Side chains at a nanobody interface with an RHS repeat protein

The surface covered by the binder was a stretch of beta strands and connecting loops, with hydrophobic and aromatic side chains interspersed among charged ones. It belonged to an RHS repeat domain-containing protein from Escherichia coli, and the binder was a nanobody. All structures and outcomes here were computed by a predictive model rather than measured in an experiment.

Target sequence: MGQTTRYRHGAFDLLREVEDAGGQRILCHYDGAARLTQLTRSGNQQWRLHYDAAGQMAGEEDWSGRRTVYIRDEQGRLAEKHRPDGSVWRYAREGKDHQKFTFCTK

Starting nanobody: QVQLVESGGGLVQPGGSLRLSCAASRSIDSFHYMGWYRQAPGKERESVASHFFGVITIYADSVKGRFTISRDNAKNTVYLQMNSLKPEDTAVYYCTTFSLLFQETSWGQGTQVTVSS

The predicted pose of the binder on its target:
């Protein structure tokens, strides 16, 4: 299986398989729109990525199954990140050049 | 969007060590990819060390066993520990990040590493 990098959008070039420094084989899975949806490695471990109908990331589960949820405003800009520990990070609404900030709420 | 600032480069003798730092302007725990690239004069930029999704680490063959990438989320900093340096490691080293959430790639300005007696 060697190198599978052939197409680039961002830092991920549609890799199908990679071998890490410890010799572990990692498989990369994509949906029909070429968006990365899952990484799989040994021990039935996986990292999942979920997208909304607009194609933007809505959530992910890490290797331990811990879930993060991303909430967007009416313009599709990231507004909140709900972290696995229950904390909530809030982002500025003013668009791409505005600062982000962290606020923890329950 | 995120600003990356590299530091720690310099002149070192063969066999020496350096630790490069890459400070990010915002929290790095949201980045799915963090890595180091280098570019020697007259050559294309090449990947040196990569860190994906919290646990996946990949090194170029030429640096395996000598270089170690790491991160400190509390300091928003990514490191490259470079040991057993060789003249062929001479290059400008760049830190880069990518977030699938923002679909943005960011690059630092680079830091020069020169390995020469």
């Amino acid at each position: 299986m060697g190198q599978t990098t052939r197409y680039r959008h961002g830092a991920f070039d549609l890799l199908r398989e990679v071998e890490d420094a410890g010799g572990q084989r990692i498989l990369c899975h994509y949906d029909g729109a070429a968006r990365l949806t899952q990484l799989t490695r040994s021990g039935n471990q996986q990292w999942r990525l979920h997208y909304d109908a607009a194609g933007q990331m809505a959530g992910e589960e890490d290797w331990s199954g811990r879930r993060t949820v991303y909430i967007r405003d009416e313009q599709g800009r990231l507004a909140e990140k709900h972290r696995p520990d229950g904390s909530v990070w809030r982002y500025a609404r003013e668009g791409k050049d505005h600062q982000k900030f962290t606020f923890c709420t329950k | 969007q995120v600003q990356l600032v590299e530091s720690g480069g310099g002149l070192v003798q063969p066999g020496g060590s350096l630790r490069l730092s890459c400070a990010a302007s915002r929290s790095i725990d949201s980045f799915h990819y963090m890595g180091w690239y280098r570019q020697a004069p007259g050559k294309e930029r090449e990947s040196v060390a990569s860190h994906f999704f919290g646990v996946i680490t990949i090194y170029a063959d030429s640096v395996k066993g000598r270089f170690t990438i790491s991160r400190d989320n509390a300091k928003n900093t990514v490191y490259l520990q470079m040991n057993s340096l060789k003249p062929e490691d001479t290059a400008v080293y760049y830190c880069t990040t990518f977030s699938l959430l923002f679909q943005e790639t960011s690059w630092g300005q680079g830091t020069q590493v020169t390995v020469s007696s």

Residues are numbered sequentially along each chain, not by an antibody scheme. Every replacement was made in the binder, and each variant was compared with the template, meaning the best design up to that point.

The first variant carried F53L in CDR2, and its predicted consequence was greatly weakened binding. Phe53 had nestled among the target's Phe12, Leu36, Leu39, Trp47, Leu49 and Trp63. With leucine the complex could not be modelled reliably, perhaps because a smaller side chain underfilled this hydrophobic patch.

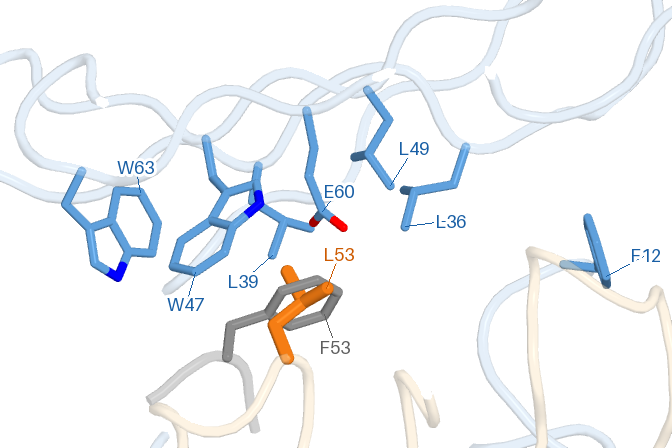
F53L near target Phe12, Leu36, Leu39, Trp47, Leu49 and Trp63, with the old side chain gray, the new one orange and the target's residues blue. These views use one predicted model apiece and draw its polar contacts as dashes; a bond that most other predictions lack is treated as absent in the text.

Under D29T in CDR1 and F98H in CDR3, predicted affinity held steady. Thr29 gave up the salt bridges to target Lys81 and Arg83, while His98 only grazed the Arg8 to Gly10 stretch, where phenylalanine had rested against Gly10 to Phe12. These contacts appeared dispensable, but the template was kept.

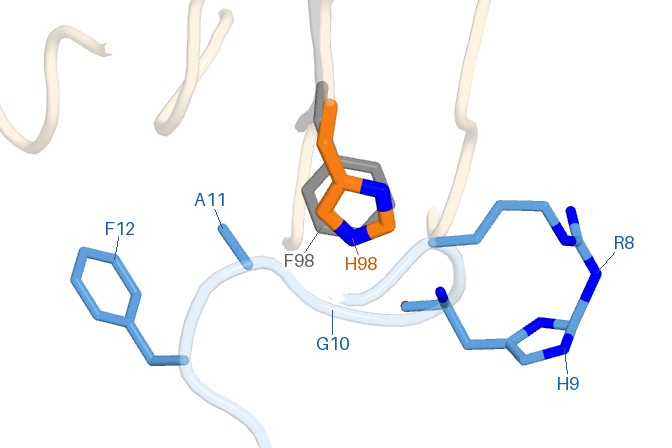
F98H beside target residues Arg8 to Phe12.

According to the prediction, F53L combined with L101D in CDR3 bound far worse than the template. No dependable complex emerged. Leu101 had touched target Tyr70 and Leu78, unpromising company for a charge, but F53L alone had been enough for such a loss.

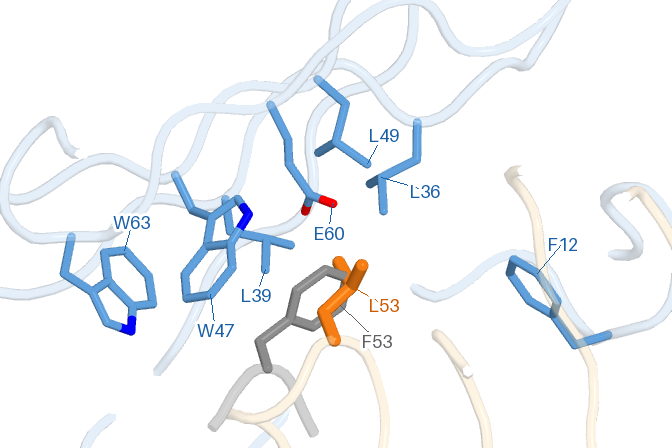
F53L with target Phe12, Leu36, Leu39, Trp47, Leu49 and Trp63.

The modelled consequence of Y33I in CDR1 and F52M in CDR2 was stronger binding. Tyr33 had lacked a consistent partner, whereas Ile33 reached target Phe12, and Met52 kept the contact that Phe52 had made with that ring. Two aliphatic side chains may have fitted around it better, although neither was tested alone. This became the template.

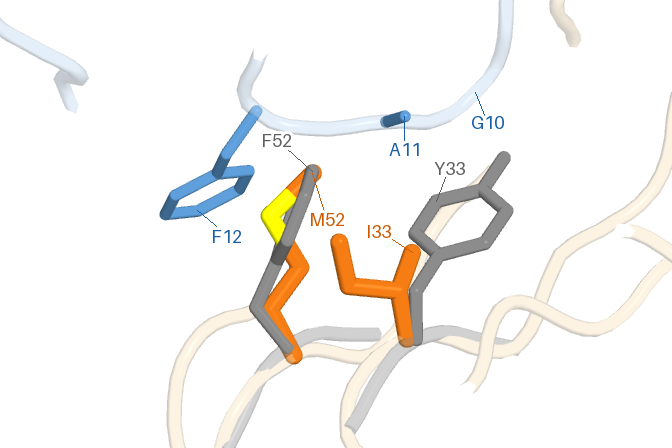
Y33I and F52M near target Gly10, Ala11 and Phe12.

Under S27T in CDR1 and T57D in CDR2, computed affinity fell steeply, and the binder's placement became uncertain. Ser27 had brushed target Trp89, and Thr57 had formed a backbone hydrogen bond with target Ala21. Aspartate favors extended backbone less than threonine does and might have disturbed that bond, but the cause was unresolved.

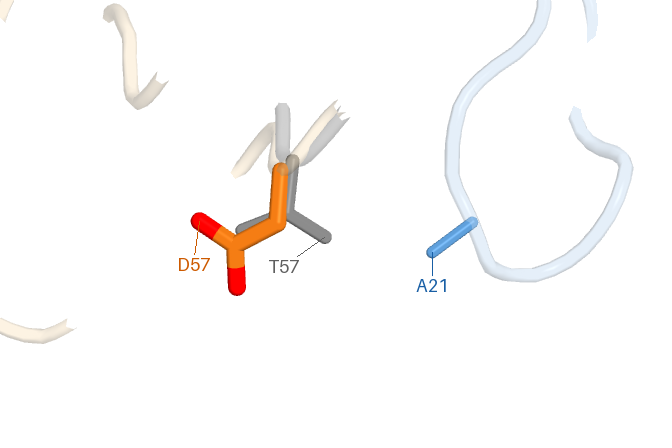
T57D beside target Ala21, with the variant laid onto the earlier design's pose.

The variant with F53W and I56F, both in CDR2, was predicted to bind worse than the template. Trp53 reached target Leu49 but lost side-chain contact with Trp63. Phe56 spread from target Ile26 onto Val18, Glu19, Asp20 and Gln24. Together the larger rings touched more of the target without apparently fitting it better.

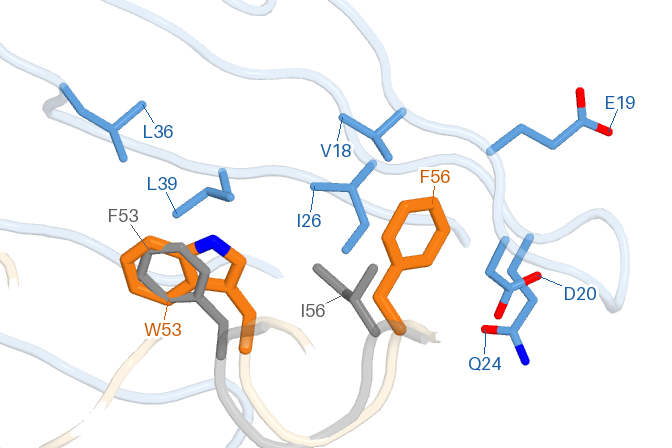
F53W and I56F with target Val18, Glu19, Asp20, Gln24, Ile26, Leu36 and Leu39.

F53M alone weakened predicted binding. Methionine kept target Leu39, Trp47 and the backbone hydrogen bond to Trp63, and gained Phe12, but no longer lay against Leu36 or Trp63. A flexible chain seemed an incomplete substitute for a flat ring.

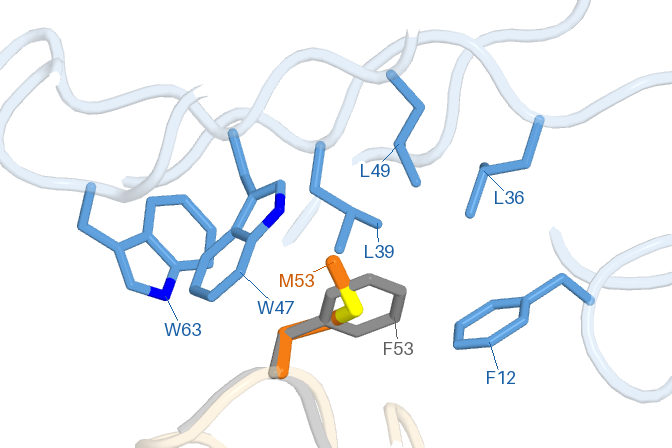
F53M among target Phe12, Leu36, Leu39, Trp47, Leu49 and Trp63.

Under S30P and H32P in CDR1, modelled affinity dropped sharply. Ser30 lost its hydrogen bond to target Lys81, His32 lost its contacts with Met57 and Glu60, and the neighboring Asp29 lost its salt bridge. Prolines cannot donate hydrogen bonds and restrict the backbone, so they probably distorted the loop as well.

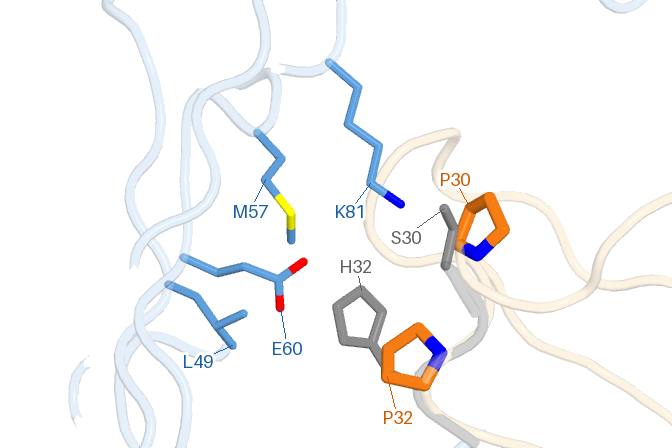
S30P and H32P near target Leu49, Met57, Glu60 and Lys81.

According to the prediction, the H32Y variant bound less well than the template. Tyrosine still hydrogen-bonded to target Glu60 and added a bond to Tyr70, but lost the contact with Met57. The compact histidine evidently suited this polar and hydrophobic boundary better.

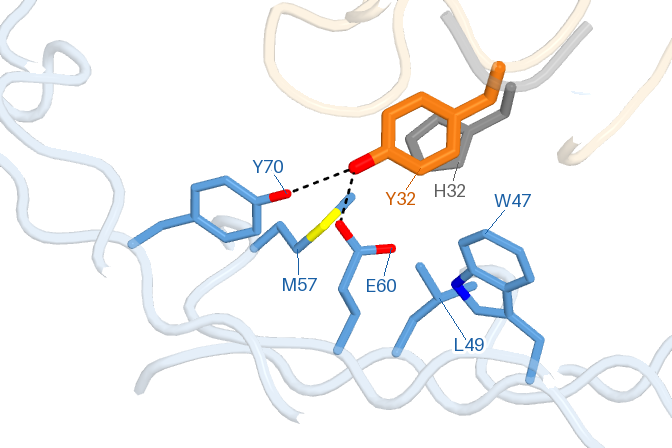
H32Y with target Trp47, Leu49, Met57, Glu60 and Tyr70.

The expected consequence of D29Q with F53M was weaker binding. Neutral Gln29 lost the salt bridge to target Lys81, and Met53 again missed Leu36. Because F53M alone had done comparable harm, little could be attributed to position 29.

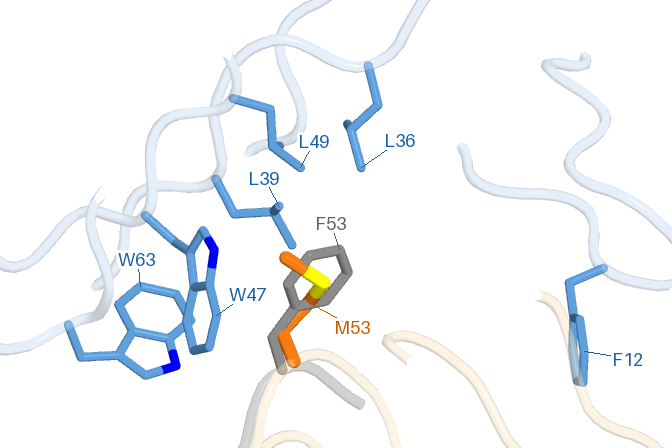
F53M near target Phe12, Leu36, Leu39, Trp47, Leu49 and Trp63.

Under L100F in CDR3, predicted affinity rose. Leucine had only skimmed target Leu36, Leu49 and Met57, whereas phenylalanine settled against them, and the binder's Phe53 regained Leu49. The larger ring presumably filled spare room beside the hydrophobic patch. This single replacement was carried into the template.

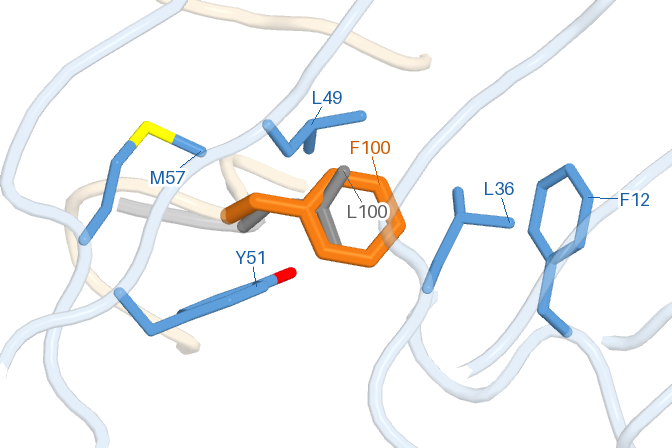
L100F among target Phe12, Leu36, Leu49, Tyr51 and Met57.

The variant with R26K in CDR1 and Q103R in CDR3 was predicted to bind about as well as the template. Neither residue at position 26 engaged the target consistently. Arg103 traded a hydrogen bond to the target's Gly55 backbone for glancing contact with Tyr51 and Gly55, while Asp29 regained Arg83. Neither replacement was kept.

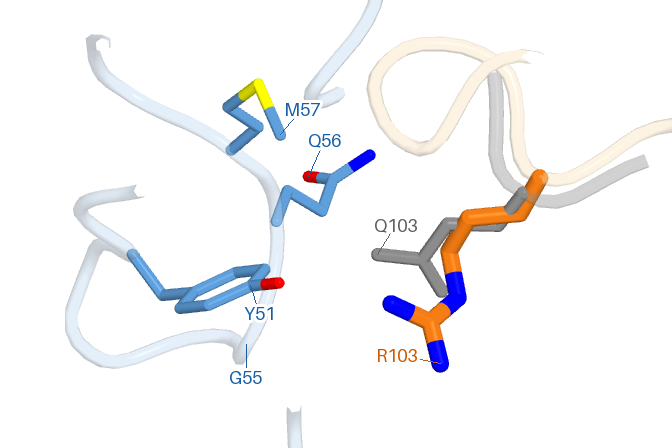
Q103R beside target Tyr51, Gly55, Gln56 and Met57.

I58D in CDR2 with L101F in CDR3 greatly weakened modelled binding. Phe101 retained leucine's hydrophobic partners, though not its backbone hydrogen bond to target Arg72. Asp58 left target Val18, and the binder's Thr57 and Tyr59 both lost Ala21. This suggested that the new charge had loosened CDR2, although it was not tested separately.

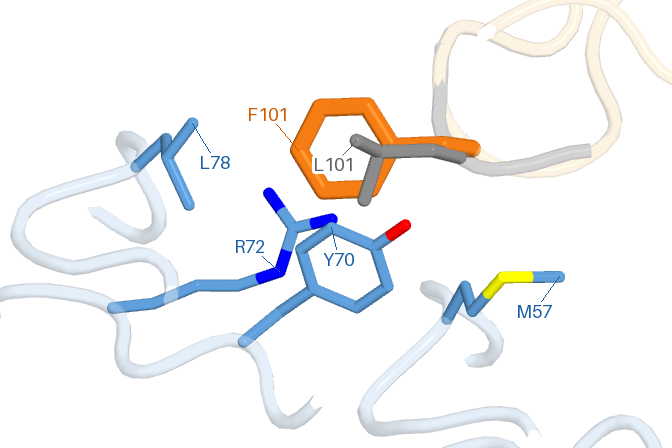
L101F with target Met57, Tyr70, Arg72 and Leu78.

Under F53L with F98R, computed affinity went far down. Leu53 kept side-chain contact only with target Leu39 and Trp47, and Arg98 left His9 and Gly10 to graze Phe12. The shrunken contact at position 53 offered a likely explanation, though arginine may have contributed.

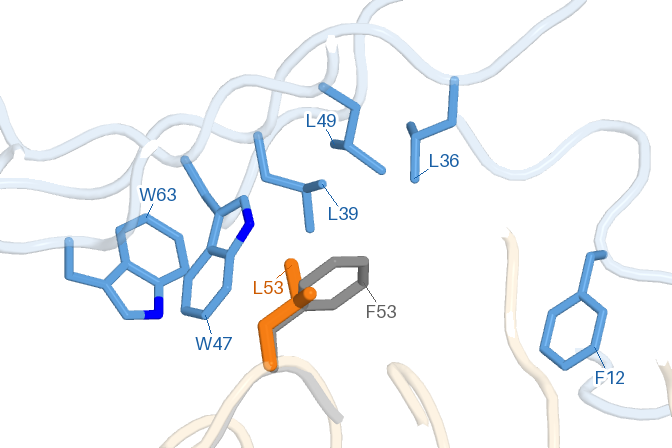
F53L against target Phe12, Leu36, Leu39, Trp47, Leu49 and Trp63.

According to the prediction, H32Y with F100A bound far worse than the template, and no trustworthy arrangement was found. Alanine removed the ring that had covered target Leu36, Leu49 and Met57, probably compounding the cost seen earlier with H32Y.

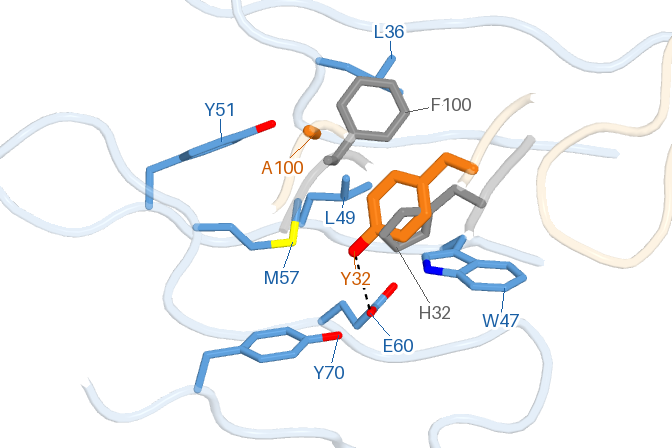
H32Y and F100A near target Leu36, Trp47, Leu49, Tyr51, Met57, Glu60 and Tyr70.

F98H alone preserved predicted binding. Histidine touched target His9 and Gly10 more lightly than phenylalanine had, and Phe100 lost target Met57, without evident cost. Position 98 again looked peripheral, and the template stood.

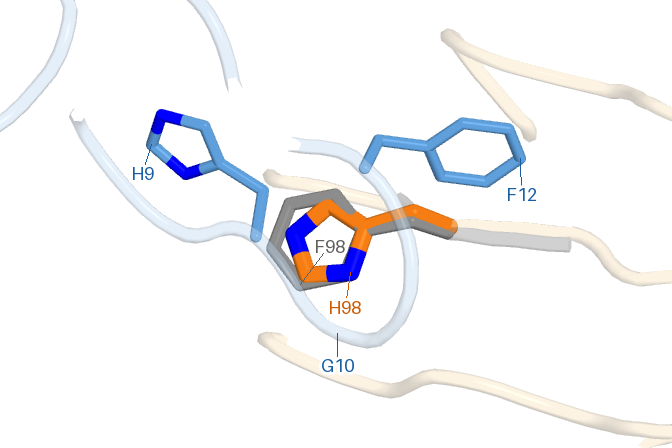
F98H beside target His9, Gly10 and Phe12.

Under S30D in CDR1 and V55D in CDR2, modelled affinity went up. Where serine had skimmed target Lys81, Asp30 formed a salt bridge and also hydrogen-bonded to Tyr91. Where valine had leaned on target Arg41 and Trp63, Asp55 made a salt bridge and a hydrogen bond, respectively. Both acids met complementary charges, so either or both could have supplied the gain. The pair entered the template.

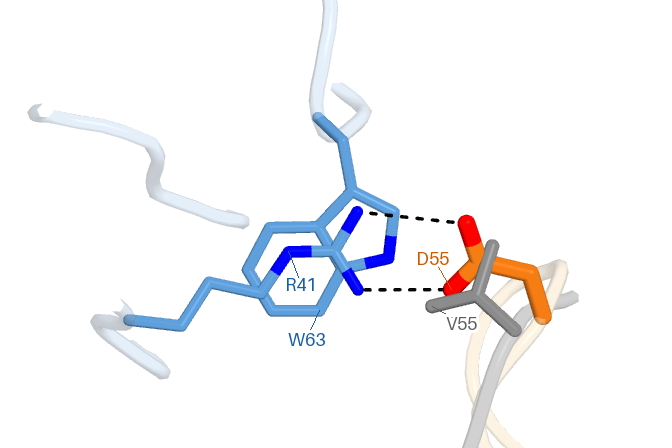
V55D with target Arg41 and Trp63.

The variant with F53L and, in CDR3, F102R was predicted to bind worse than the template. Arg102 kept target Leu78 and added a salt bridge to Glu94, but Leu53 lost Leu36 and Leu49. The decline was milder than in earlier F53L variants, possibly owing to that bridge or to the template's new aspartates.

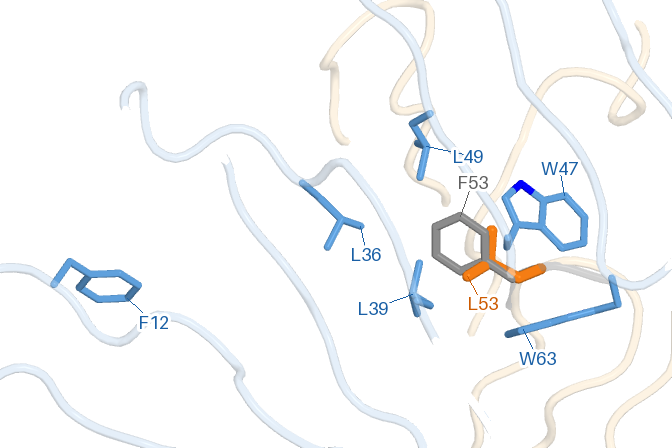
F53L beside target Phe12, Leu36, Leu39, Trp47, Leu49 and Trp63.

The computed consequence of D29E with F98Y was essentially unchanged binding. Glu29 kept the salt bridges to target Lys81 and Arg83 and the contact with Trp89, while Tyr98 reached His9, where phenylalanine by now had no regular partner. Both positions again appeared tolerant, and the template was retained.

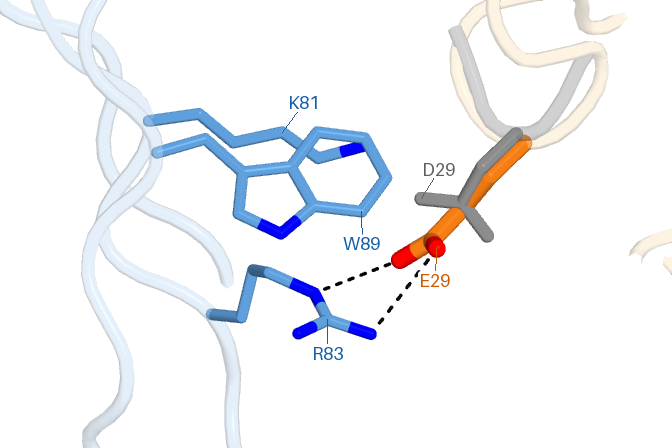
D29E with target Lys81, Arg83 and Trp89.

The best design overall therefore carried S30D, Y33I, F52M, V55D and L100F. It was predicted to bind far better than the starting nanobody, with a confidently modelled interface.

Final nanobody: QVQLVESGGGLVQPGGSLRLSCAASRSIDDFHIMGWYRQAPGKERESVASHMFGDITIYADSVKGRFTISRDNAKNTVYLQMNSLKPEDTAVYYCTTFSFLFQETSWGQGTQVTVSS

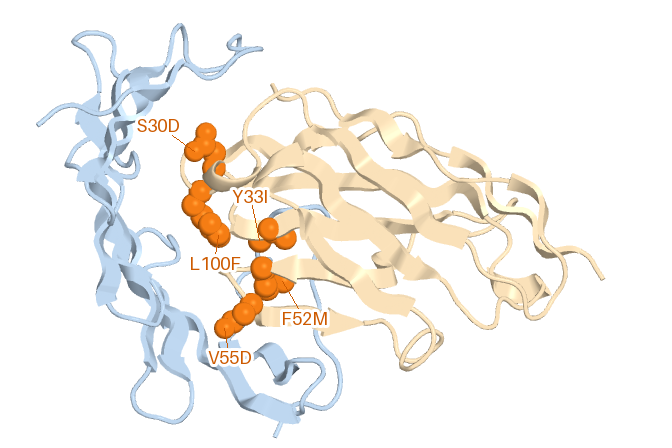
The whole final complex, with the target pale blue, the binder pale orange and the side chains that differ from the start as orange spheres.

Taken together, the predictions favored phenylalanines at binder positions 53 and 100, covering the target's Leu36, Leu39, Trp47, Leu49 and Met57. Beside them they favored His32 against target Glu60, and an undisturbed CDR2, with Thr57 bonded to the target's Ala21 backbone and Ile58 on Val18. Two pairs helped, without their members being separated: Ile33 with Met52, and aspartates at 30 and 55 facing target Lys81 and Arg41. Positions 26, 29, 98 and 103 allowed some latitude.

The predictions disfavored leucine or methionine at 53 and tyrosine at 32. In combinations, they also argued against bulkier rings at 53 and 56, alanine at 100, prolines in CDR1 and aspartate at 57 or 58. The favored binder filled the hydrophobic patch with well-fitting rings and placed its acidic side chains where the target offered a positive partner.